Designing a minibinder against a PAS domain-containing protein

The target was a PAS domain-containing protein from Diaporthales.

Target sequence: MNPGTPTNTPGQYRFSGEDEDKKSQATRPTDRSGTTDNLFYPGMYCPSGMDVLSVLLRIFARPNPTVDLGPIDGSVAMVVCDLALQDNPIIYASDAFQELTGYGIDEIRGRNCRLLQAPGGKDVRAARRGGDEKPVIRSMRDAIQANREYQARITNFKKTGEAFTNILSIIPIRWDGDDFRYSVGFLCQL

Starting minibinder: MSDFPRAVREFALDLQARAEELGARMPREIEYDPDEDSYYIVFRSRRNGISSELIVPYPGDLV

Folding the sequences together gives this model.
Amino acid sequence: MNPGTPTNTPGQYRFSGEDEDKKSQATRPTDRSGTTDNLFYPGMYCPSGMDVLSVLLRIFARPNPTVDLGPIDGSVAMVVCDLALQDNPIIYASDAFQELTGYGIDEIRGRNCRLLQAPGGKDVRAARRGGDEKPVIRSMRDAIQANREYQARITNFKKTGEAFTNILSIIPIRWDGDDFRYSVGFLCQL
Amino acid sequence: MSDFPRAVREFALDLQARAEELGARMPREIEYDPDEDSYYIVFRSRRNGISSELIVPYPGDLV
């Protein structure tokens, strides 16, 4: 008996508690106000129902910051990955992230952020083997696995294949319990 | 919060309550941008020598 496993299949690209349908409307509970998501309207709530305001408040309120993010507002390029699912898939990307990278959320949801490390998001392993950034990539993986904040310059690629230097900041956050649930990435193109 | 519109003040109180539930106890401010005729709720804190600022735009109409 496996009461702690929500599904028989390891986590896929699905967000916890959601089916495969594409959502123009959030699946999270609706309170009595009728429009539960307008606190950061628009641009701060994603169609999948991710409460981005709560994400940003948790980052602001984190007890032991080690990375300086500067001021955060609704124009930030950010991505959220689900640590509870296999391979930490992307579940949210802000409009600024999509404008910066050229990737729309529909093509990257369910994928790991490593896709930015290769032109067009293809052949990531080959791009990593040929690059000089193995130590940075290893340090980033280790920090994510240890639930530590991390910041570094890393070469990323837009959907067009254009390379850019990304000052990447990675912040793990808790959600409903003591365990870290999400990894939040902030991107800044040099 | 003295002379700000009621809707903006209520939004700021709701944000404050949410932030307090998450352990953020720093003061928040309501700021007005006259060029955009718009309001912002600003949270500021300092922890571990790091200054943090979160700027939340008021999303509603100011009828």
């Amino acid at each position: 008996m496996n009461p702690g496993t929500p599904t028989n299949t390891p986590g896929q690209y699905r967000f916890s508690g959601e089916d495969e349908d594409k959502k123009s409307q959030a699946t999270r509970p609706t309170d009595r106000s009728g429009t539960t998501d307008n606190l950061f309207y628009p641009g701060m709530y994603c169609p999948s129902g991710m409460d981005v305001l709560s994400v940003l408040l948790r980052i602001f309120a984190r007890p032991n910051p080690t990375v300086d993010l500067g001021p955060i507002d609704g124009s930030v390029a950010m991505v959220v990955c689900d640590l509870a699912l296999q391979d930490n898939p992307i579940i949210y990307a802000s409009d600024a992230f999509q404008e910066l990278t050229g990737y729309g959320i529909d093509e990257i949801r369910g994928r790991n952020c490593r896709l930015l490390q290769a032109p067009g998001g293809k052949d990531v392993r080959a791009a990593r083997r040929g690059g000089d950034e193995k130590p940075v990539i290893r340090s980033m993986r280790d920090a994510i696995q240890a639930n530590r904040e991390y910041q570094a310059r890393i070469t990323n690629f837009k959907k067009t294949g254009e390379a850019f230097t990304n000052i990447l900041s990675i912040i793990p956050i808790r959600w409903d319990g003591d365990d870290f649930r999400y990894s939040v990435g902030f991107l800044c193109q040099l | 919060m003295s002379d700000f519109p009621r809707a903006v003040r209520e939004f700021a109180l709701d944000l404050q309550a949410r932030a307090e539930e998450l352990g953020a106890r720093m003061p928040r401010e309501i700021e007005y941008d006259p060029d955009e005729d718009s309001y912002y709720i600003v949270f500021r804190s300092r922890r571990n020598g790091i200054s943090s600022e979160l700027i939340v735009p008021y999303p509603g109409d100011l009828v």

All structures below, and every gain, loss or absence of effect, were computed rather than measured.

Variant 1. F11M/R18H changed the binder's first helix, where F11 had no stable target contact and R18 lay against target L39. The pair underperformed the starting design in silico. In a shifted pose, M11 met target Y41, while H18 hydrogen-bonded to target S54 and touched L57. These new contacts did not explain the loss, and the starting design remained the incumbent, the best so far.

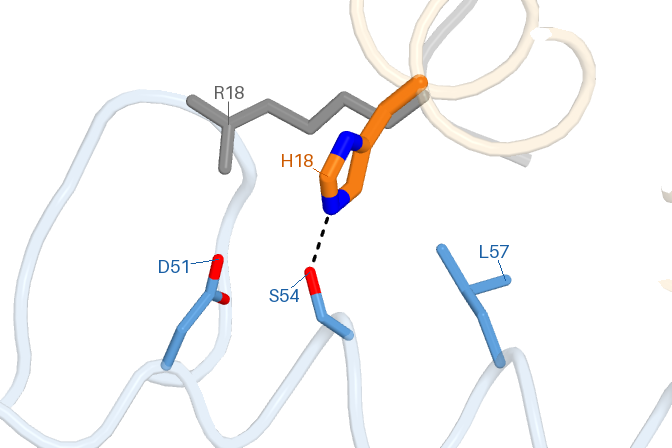
R18H near target D51, S54 and L57, with the old side chain gray, the new one orange and target residues blue. Only one of the repeated predictions is pictured each time, with dashes for its possible hydrogen bonds; the text counts only contacts that most of the models share.

Variant 2. F11M/R18H/R47M added an edit in the second strand, where R47 hydrogen-bonded to the backbone of target A61 and R62 and rested on A61 and P65. This variant came out far behind the incumbent in the prediction. M47 touched target P63 and P65, but methionine's side chain cannot donate hydrogen bonds. Since only R47M separated it from variant 1, losing those bonds probably deepened the deficit.

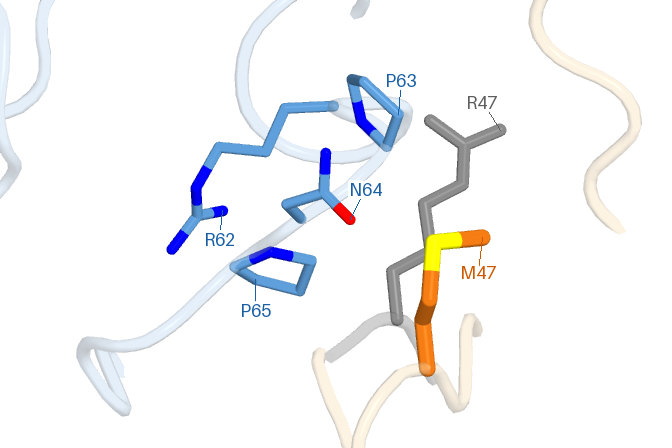
R47M beside target R62, P63, N64 and P65.

Variant 3. L22F/G23Y/L54V altered helix residue L22, which touched target L57 and R58; loop residue G23, which had no steady partner; and third-strand L54, nestled among target L56, L57, F60 and I72. The edits were predicted to impair binding severely, and no reliable pose emerged. Crowding by the aromatic rings, loss of glycine's flexibility and a valine too short for the hydrophobic patch were all possible causes.

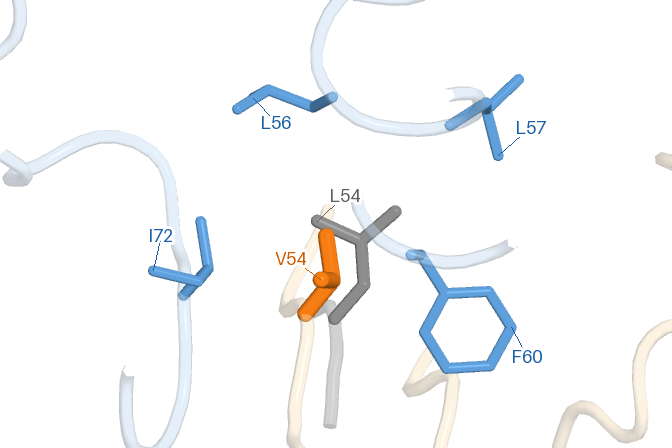
L54V laid onto the earlier pose, with target L56, L57, F60 and I72.

Variant 4. F11L/R18F/F43Y replaced the unengaged F11, R18 at target L39, and second-strand F43, which lay against target F60. In silico it underperformed by a wide margin. As the pose moved, L11 reached target Y41 and F18 met S54 and L57, but Y43 lost hold of the target. The added hydroxyl may have suited the nonpolar surface of F60 poorly, though its effect was not isolated.

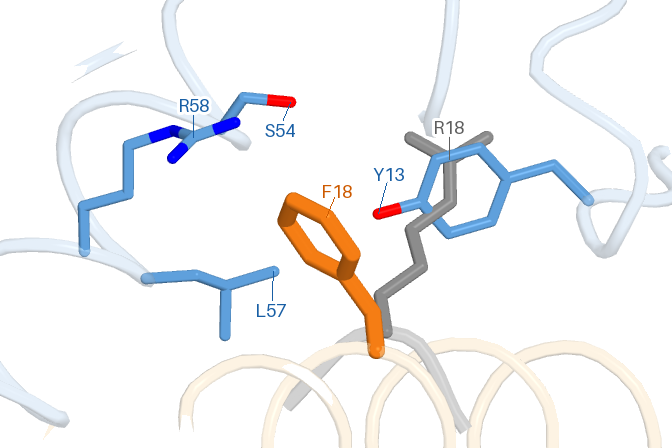
R18F with target Y13, S54, L57 and R58.

Variant 5. R18E/P34A/R47P removed R18 from target L39, changed a loop proline with no stable contact, and replaced R47, the hydrogen-bond donor to the target's A61 and R62 backbone. The prediction put it far behind. E18 touched target L57 but sat near the likewise negative D51, P47 kept only target P65, and A34 made no lasting contact. Charge repulsion and the missing hydrogen bonds both plausibly contributed.

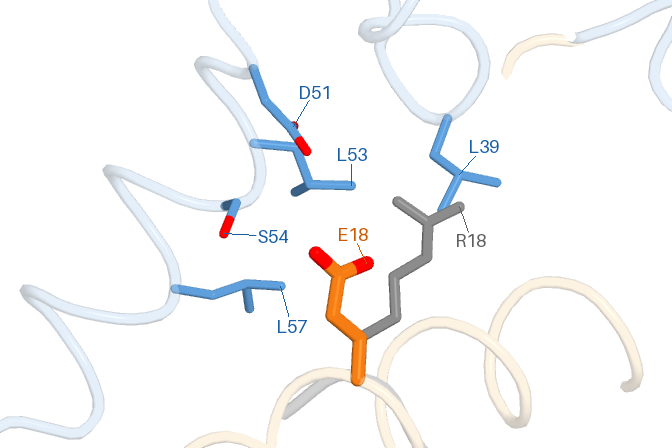
R18E among target L39, D51, L53, S54 and L57.

Variant 6. R44L/S45D/I50L changed second-strand R44 and S45, which respectively grazed and lay against target F60, and third-strand I50, which spanned the target loop from P65 to D68. Predicted binding was greatly impaired, and the complex could not be modelled with confidence. Aspartate was a reasonable suspect, because burying a charge against an aromatic face is costly, but the leucines could also have been responsible.

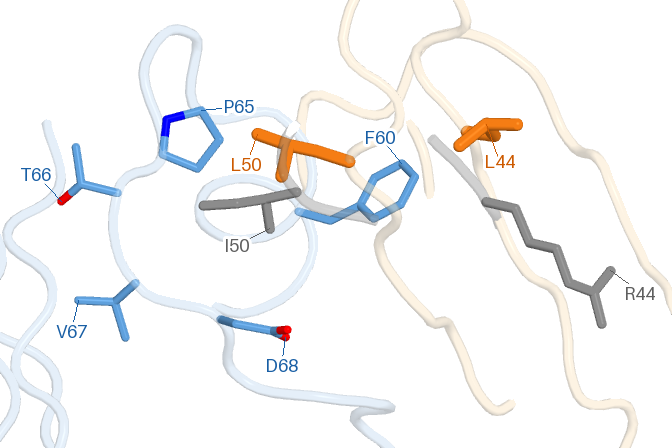
I50L and R44L laid onto the earlier pose, with target F60 and P65 to D68.

Variant 7. S45A/E53V/P57E edited S45 at target F60 and two third-strand residues: E53, which touched target P71 and paired backbone to backbone with I72, and P57, which touched target F40. It outperformed the incumbent in silico and replaced it, carrying all three edits forward. A45 and V53 kept their predecessors' contacts, while E57 had no steady partner. The pose shifted, bringing binder F11 to target L53 and moving a hydrogen bond of binder R47 from the A61 backbone to that of F60. Nonpolar side chains probably suited F60 and P71 better, and valine favors strands, but no edit could be credited alone.

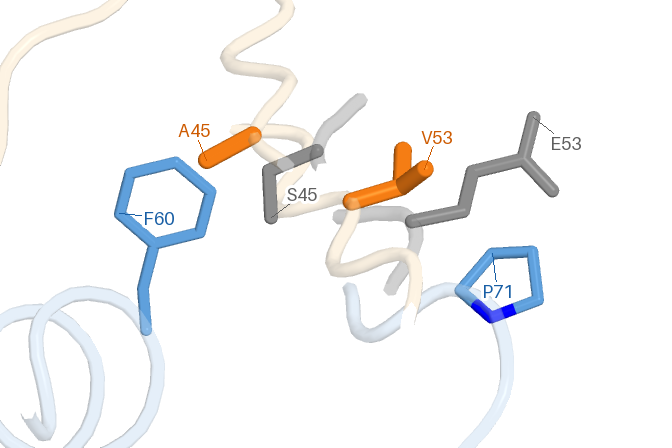
E53V and S45A with target P71 and F60.

Variant 8. A19E/R47D/Y58W changed helix residue A19, which brushed target L57 and A61; R47, now bonded to the target's F60 and R62 backbone; and loop residue Y58, at target P42. It fell far behind the new incumbent in the prediction. E19 had no stable contact, W58 met target Y41, and D47 touched target P65 and bonded to the N64 backbone. The binder's helix also lost contacts with target L53, L57 and A61. Aspartate probably could not replace arginine's long reach, and glutamate may have been unwelcome beside nonpolar residues.

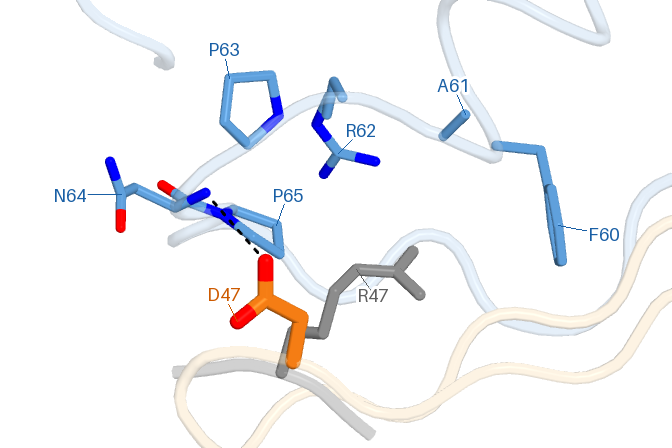
R47D beside the target segment from F60 to P65.

Variant 9. R18K/L54V/E57N replaced R18, by now against target L57; L54, amid target L56, L57, F60 and I72; and the unengaged E57. The combination was predicted to impair binding. K18 touched target L39 and L57, and N57 formed a backbone hydrogen bond with target Y41, but V54 retained only F60. As in variant 3, valine may have been too short to fill leucine's place.

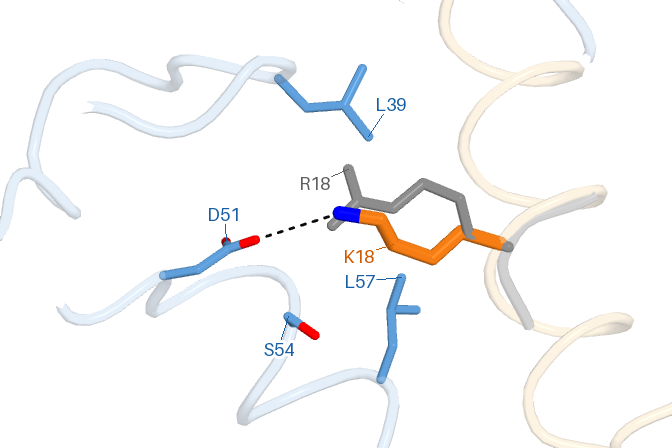
R18K with target L39, D51, S54 and L57.

Variant 10. F11M/R44P/I50F altered F11, now touching target P42 and L53; R44, at the edge of target F60; and I50, along target P65 to D68. It underperformed heavily in silico. F50 kept the same partners, M11 moved to target Y41, and P44 had none. Nearby, binder F43 and R47 lost their respective contact and hydrogen bond with target F60. Proline, which lacks a backbone NH, may have distorted the strand carrying both.

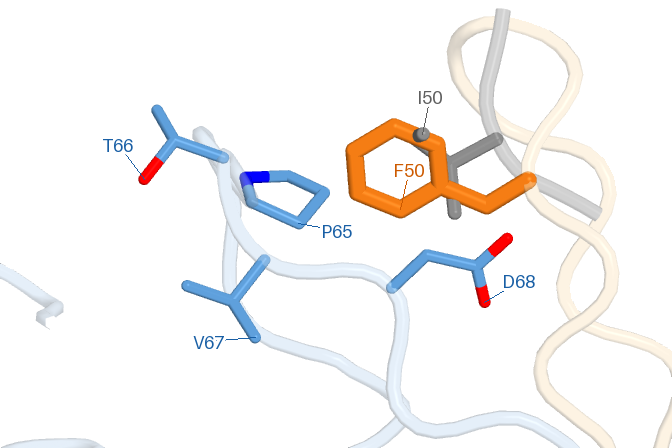
I50F against target P65, T66, V67 and D68.

Variant 11. S52L/I55V/E57M changed the third strand, where S52 touched target F60, I55 paired with the target's I72 backbone and touched D73, and E57 had no steady partner. The variant came out behind in the prediction, with a different pose. L52 reached target L56, F60 and I72, but V55 lost the backbone pairing and only grazed target L39, while M57 brushed R28 and F40. The larger leucine may have pushed the strand out of place.

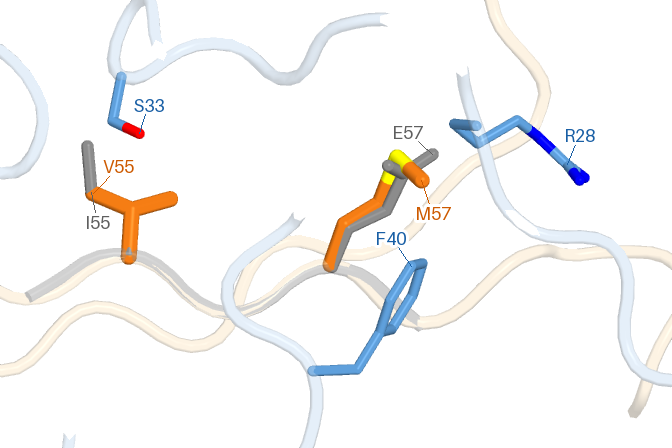
E57M and I55V with target R28, S33 and F40.

Variant 12. R44Y/L54R replaced R44, which skimmed target F60, and L54, which sat among target L56, L57, F60 and I72. A large loss of binding was predicted. Y44 made no stable contact, R54 only grazed target I72, and binder R47 lost its bond to the F60 backbone. The hydrophobic patch most likely could not accommodate a charge.

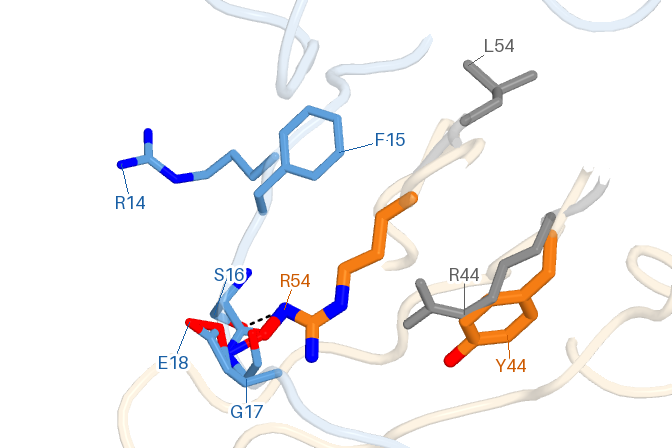
L54R and R44Y with target R14 to E18.

Variant 13. R44I/E57L made two peripheral positions hydrophobic: R44, lightly touching target F60, and E57, with no steady partner. The prediction placed it far behind. I44 still only skimmed F60 and L57 of the binder found no partner, while binder L22 and A24 lost target A61 and binder M26 lost F60. The new side chains' contacts offered no clear explanation.

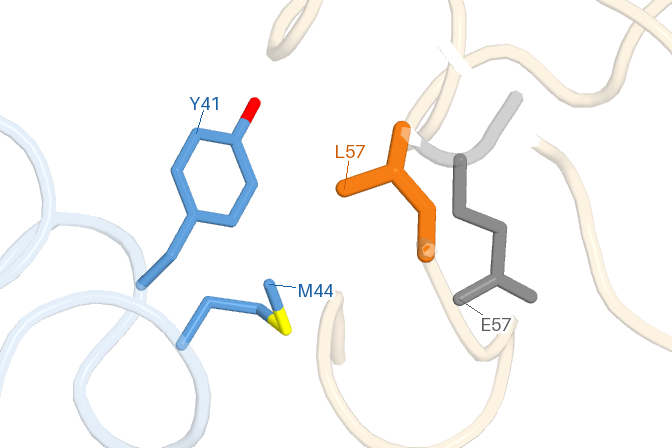
E57L near target Y41 and M44.

Variant 14. F11W/R18I changed F11, against target P42 and L53, and R18, against target L57. The pair was predicted to improve binding, and both edits entered the new incumbent. Yet W11 had no stable target contact, and I18 only brushed L57. In the shifted pose, binder A19, L22 and A24 gained target L57, S54 and F60 respectively, while L22 and A24 left A61 and binder M26 left F60. The benefit may have come indirectly, through a reseated helix, and could not be assigned to either edit.

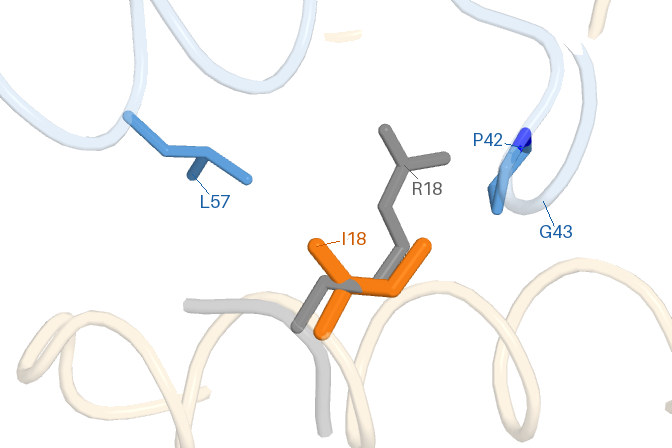
R18I with target P42, G43 and L57.

Variant 15. W11R/R47A replaced the unengaged W11 and R47, which bonded to the target's F60 backbone and lay along A61, P63 and P65. It badly underperformed the incumbent in silico. R11 grazed target L53, A47 kept only P65, and the contacts gained in variant 14 disappeared. Alanine offered neither reach nor a side-chain donor, which probably mattered, although W11R may have shared the blame.

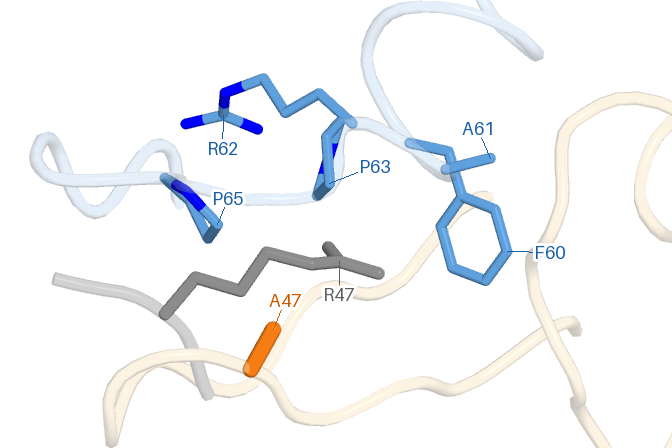
R47A with target F60, A61, R62, P63 and P65.

Variant 16. W11R/D14E/S52Q changed helix residues W11 and D14, neither in steady contact, and S52, at target F60. Binding was predicted to suffer greatly. R11 hydrogen-bonded to the target's F40 backbone, and Q52 to target R62 and the F60 backbone, while E14 stayed unengaged. The contacts gained in variant 14 again vanished, suggesting that tryptophan helped position the helix and that extra hydrogen bonds did not compensate.

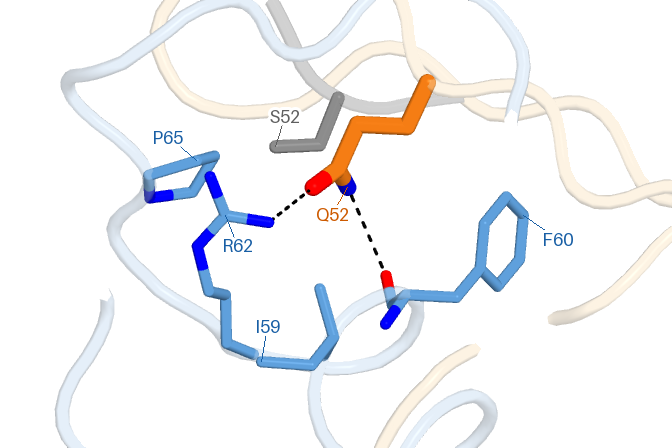
S52Q with target I59, F60, R62 and P65.

Variant 17. Y32M/D35E/V63A edited first-strand Y32, loop residue D35 and terminal V63, none in stable contact with the target. The variant came out far behind in the prediction. The pose shifted, but the replacements made no lasting contacts either, so the contacts left the loss unexplained.

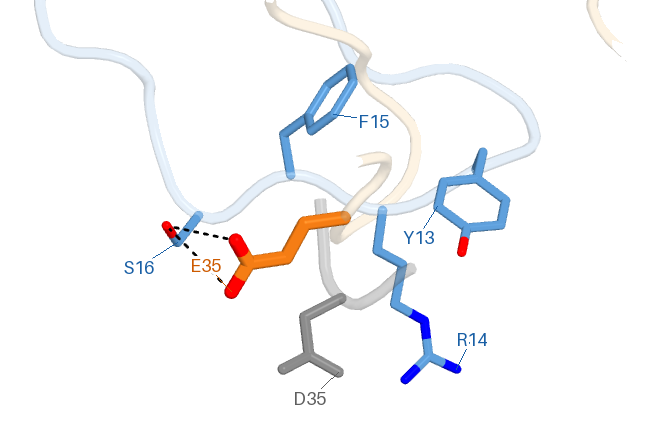
D35E near target Y13, R14, F15 and S16.

The overall best was variant 14, carrying F11W/R18I/S45A/E53V/P57E. It far outperformed the starting design in silico, and its interface was predicted with confidence.

Final sequence: MSDFPRAVREWALDLQAIAEELGARMPREIEYDPDEDSYYIVFRARRNGISSVLIVEYPGDLV

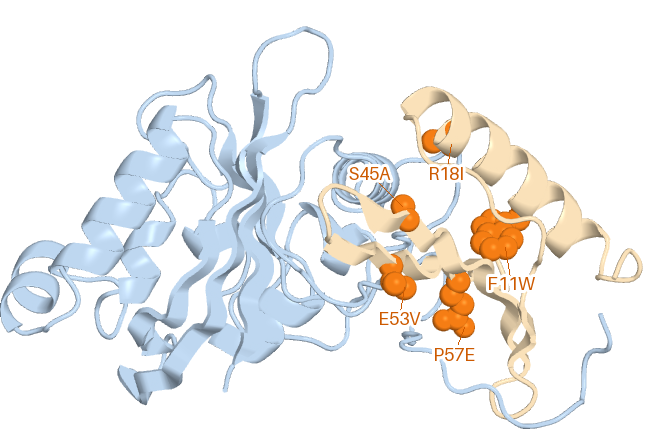
The final complex, with the target pale blue, the binder pale orange and side chains that differ from the start as orange spheres.

The predictions favored nonpolar cover for the target's L53, L56, L57, F60 and I72. Binder L54 sat at the center, supported by F43, small residues at 45 and 52, V56, and L15, A19, L22 and A24 from the helix and following loop. Binder V53 and I55 paired with the target's I72 backbone, and I50 lay along target P65 to D68. The favored polar contacts were at the edges: binder R47 and N48 bonded to the target's F60 and P65 backbone, and binder E36 formed a salt bridge with target R14. Tryptophan at binder position 11 and isoleucine at 18 were favored together despite little direct contact.

Since edits always came in groups, the cautions were inferences. The predictions argued against shortening or charging binder L54, placing acid at binder 18 or 45, enlarging S52, and replacing R44 or R47. Above all, they favored keeping the hydrophobic center, the strand pairing and the long hydrogen-bond donor at 47 over adding contacts elsewhere.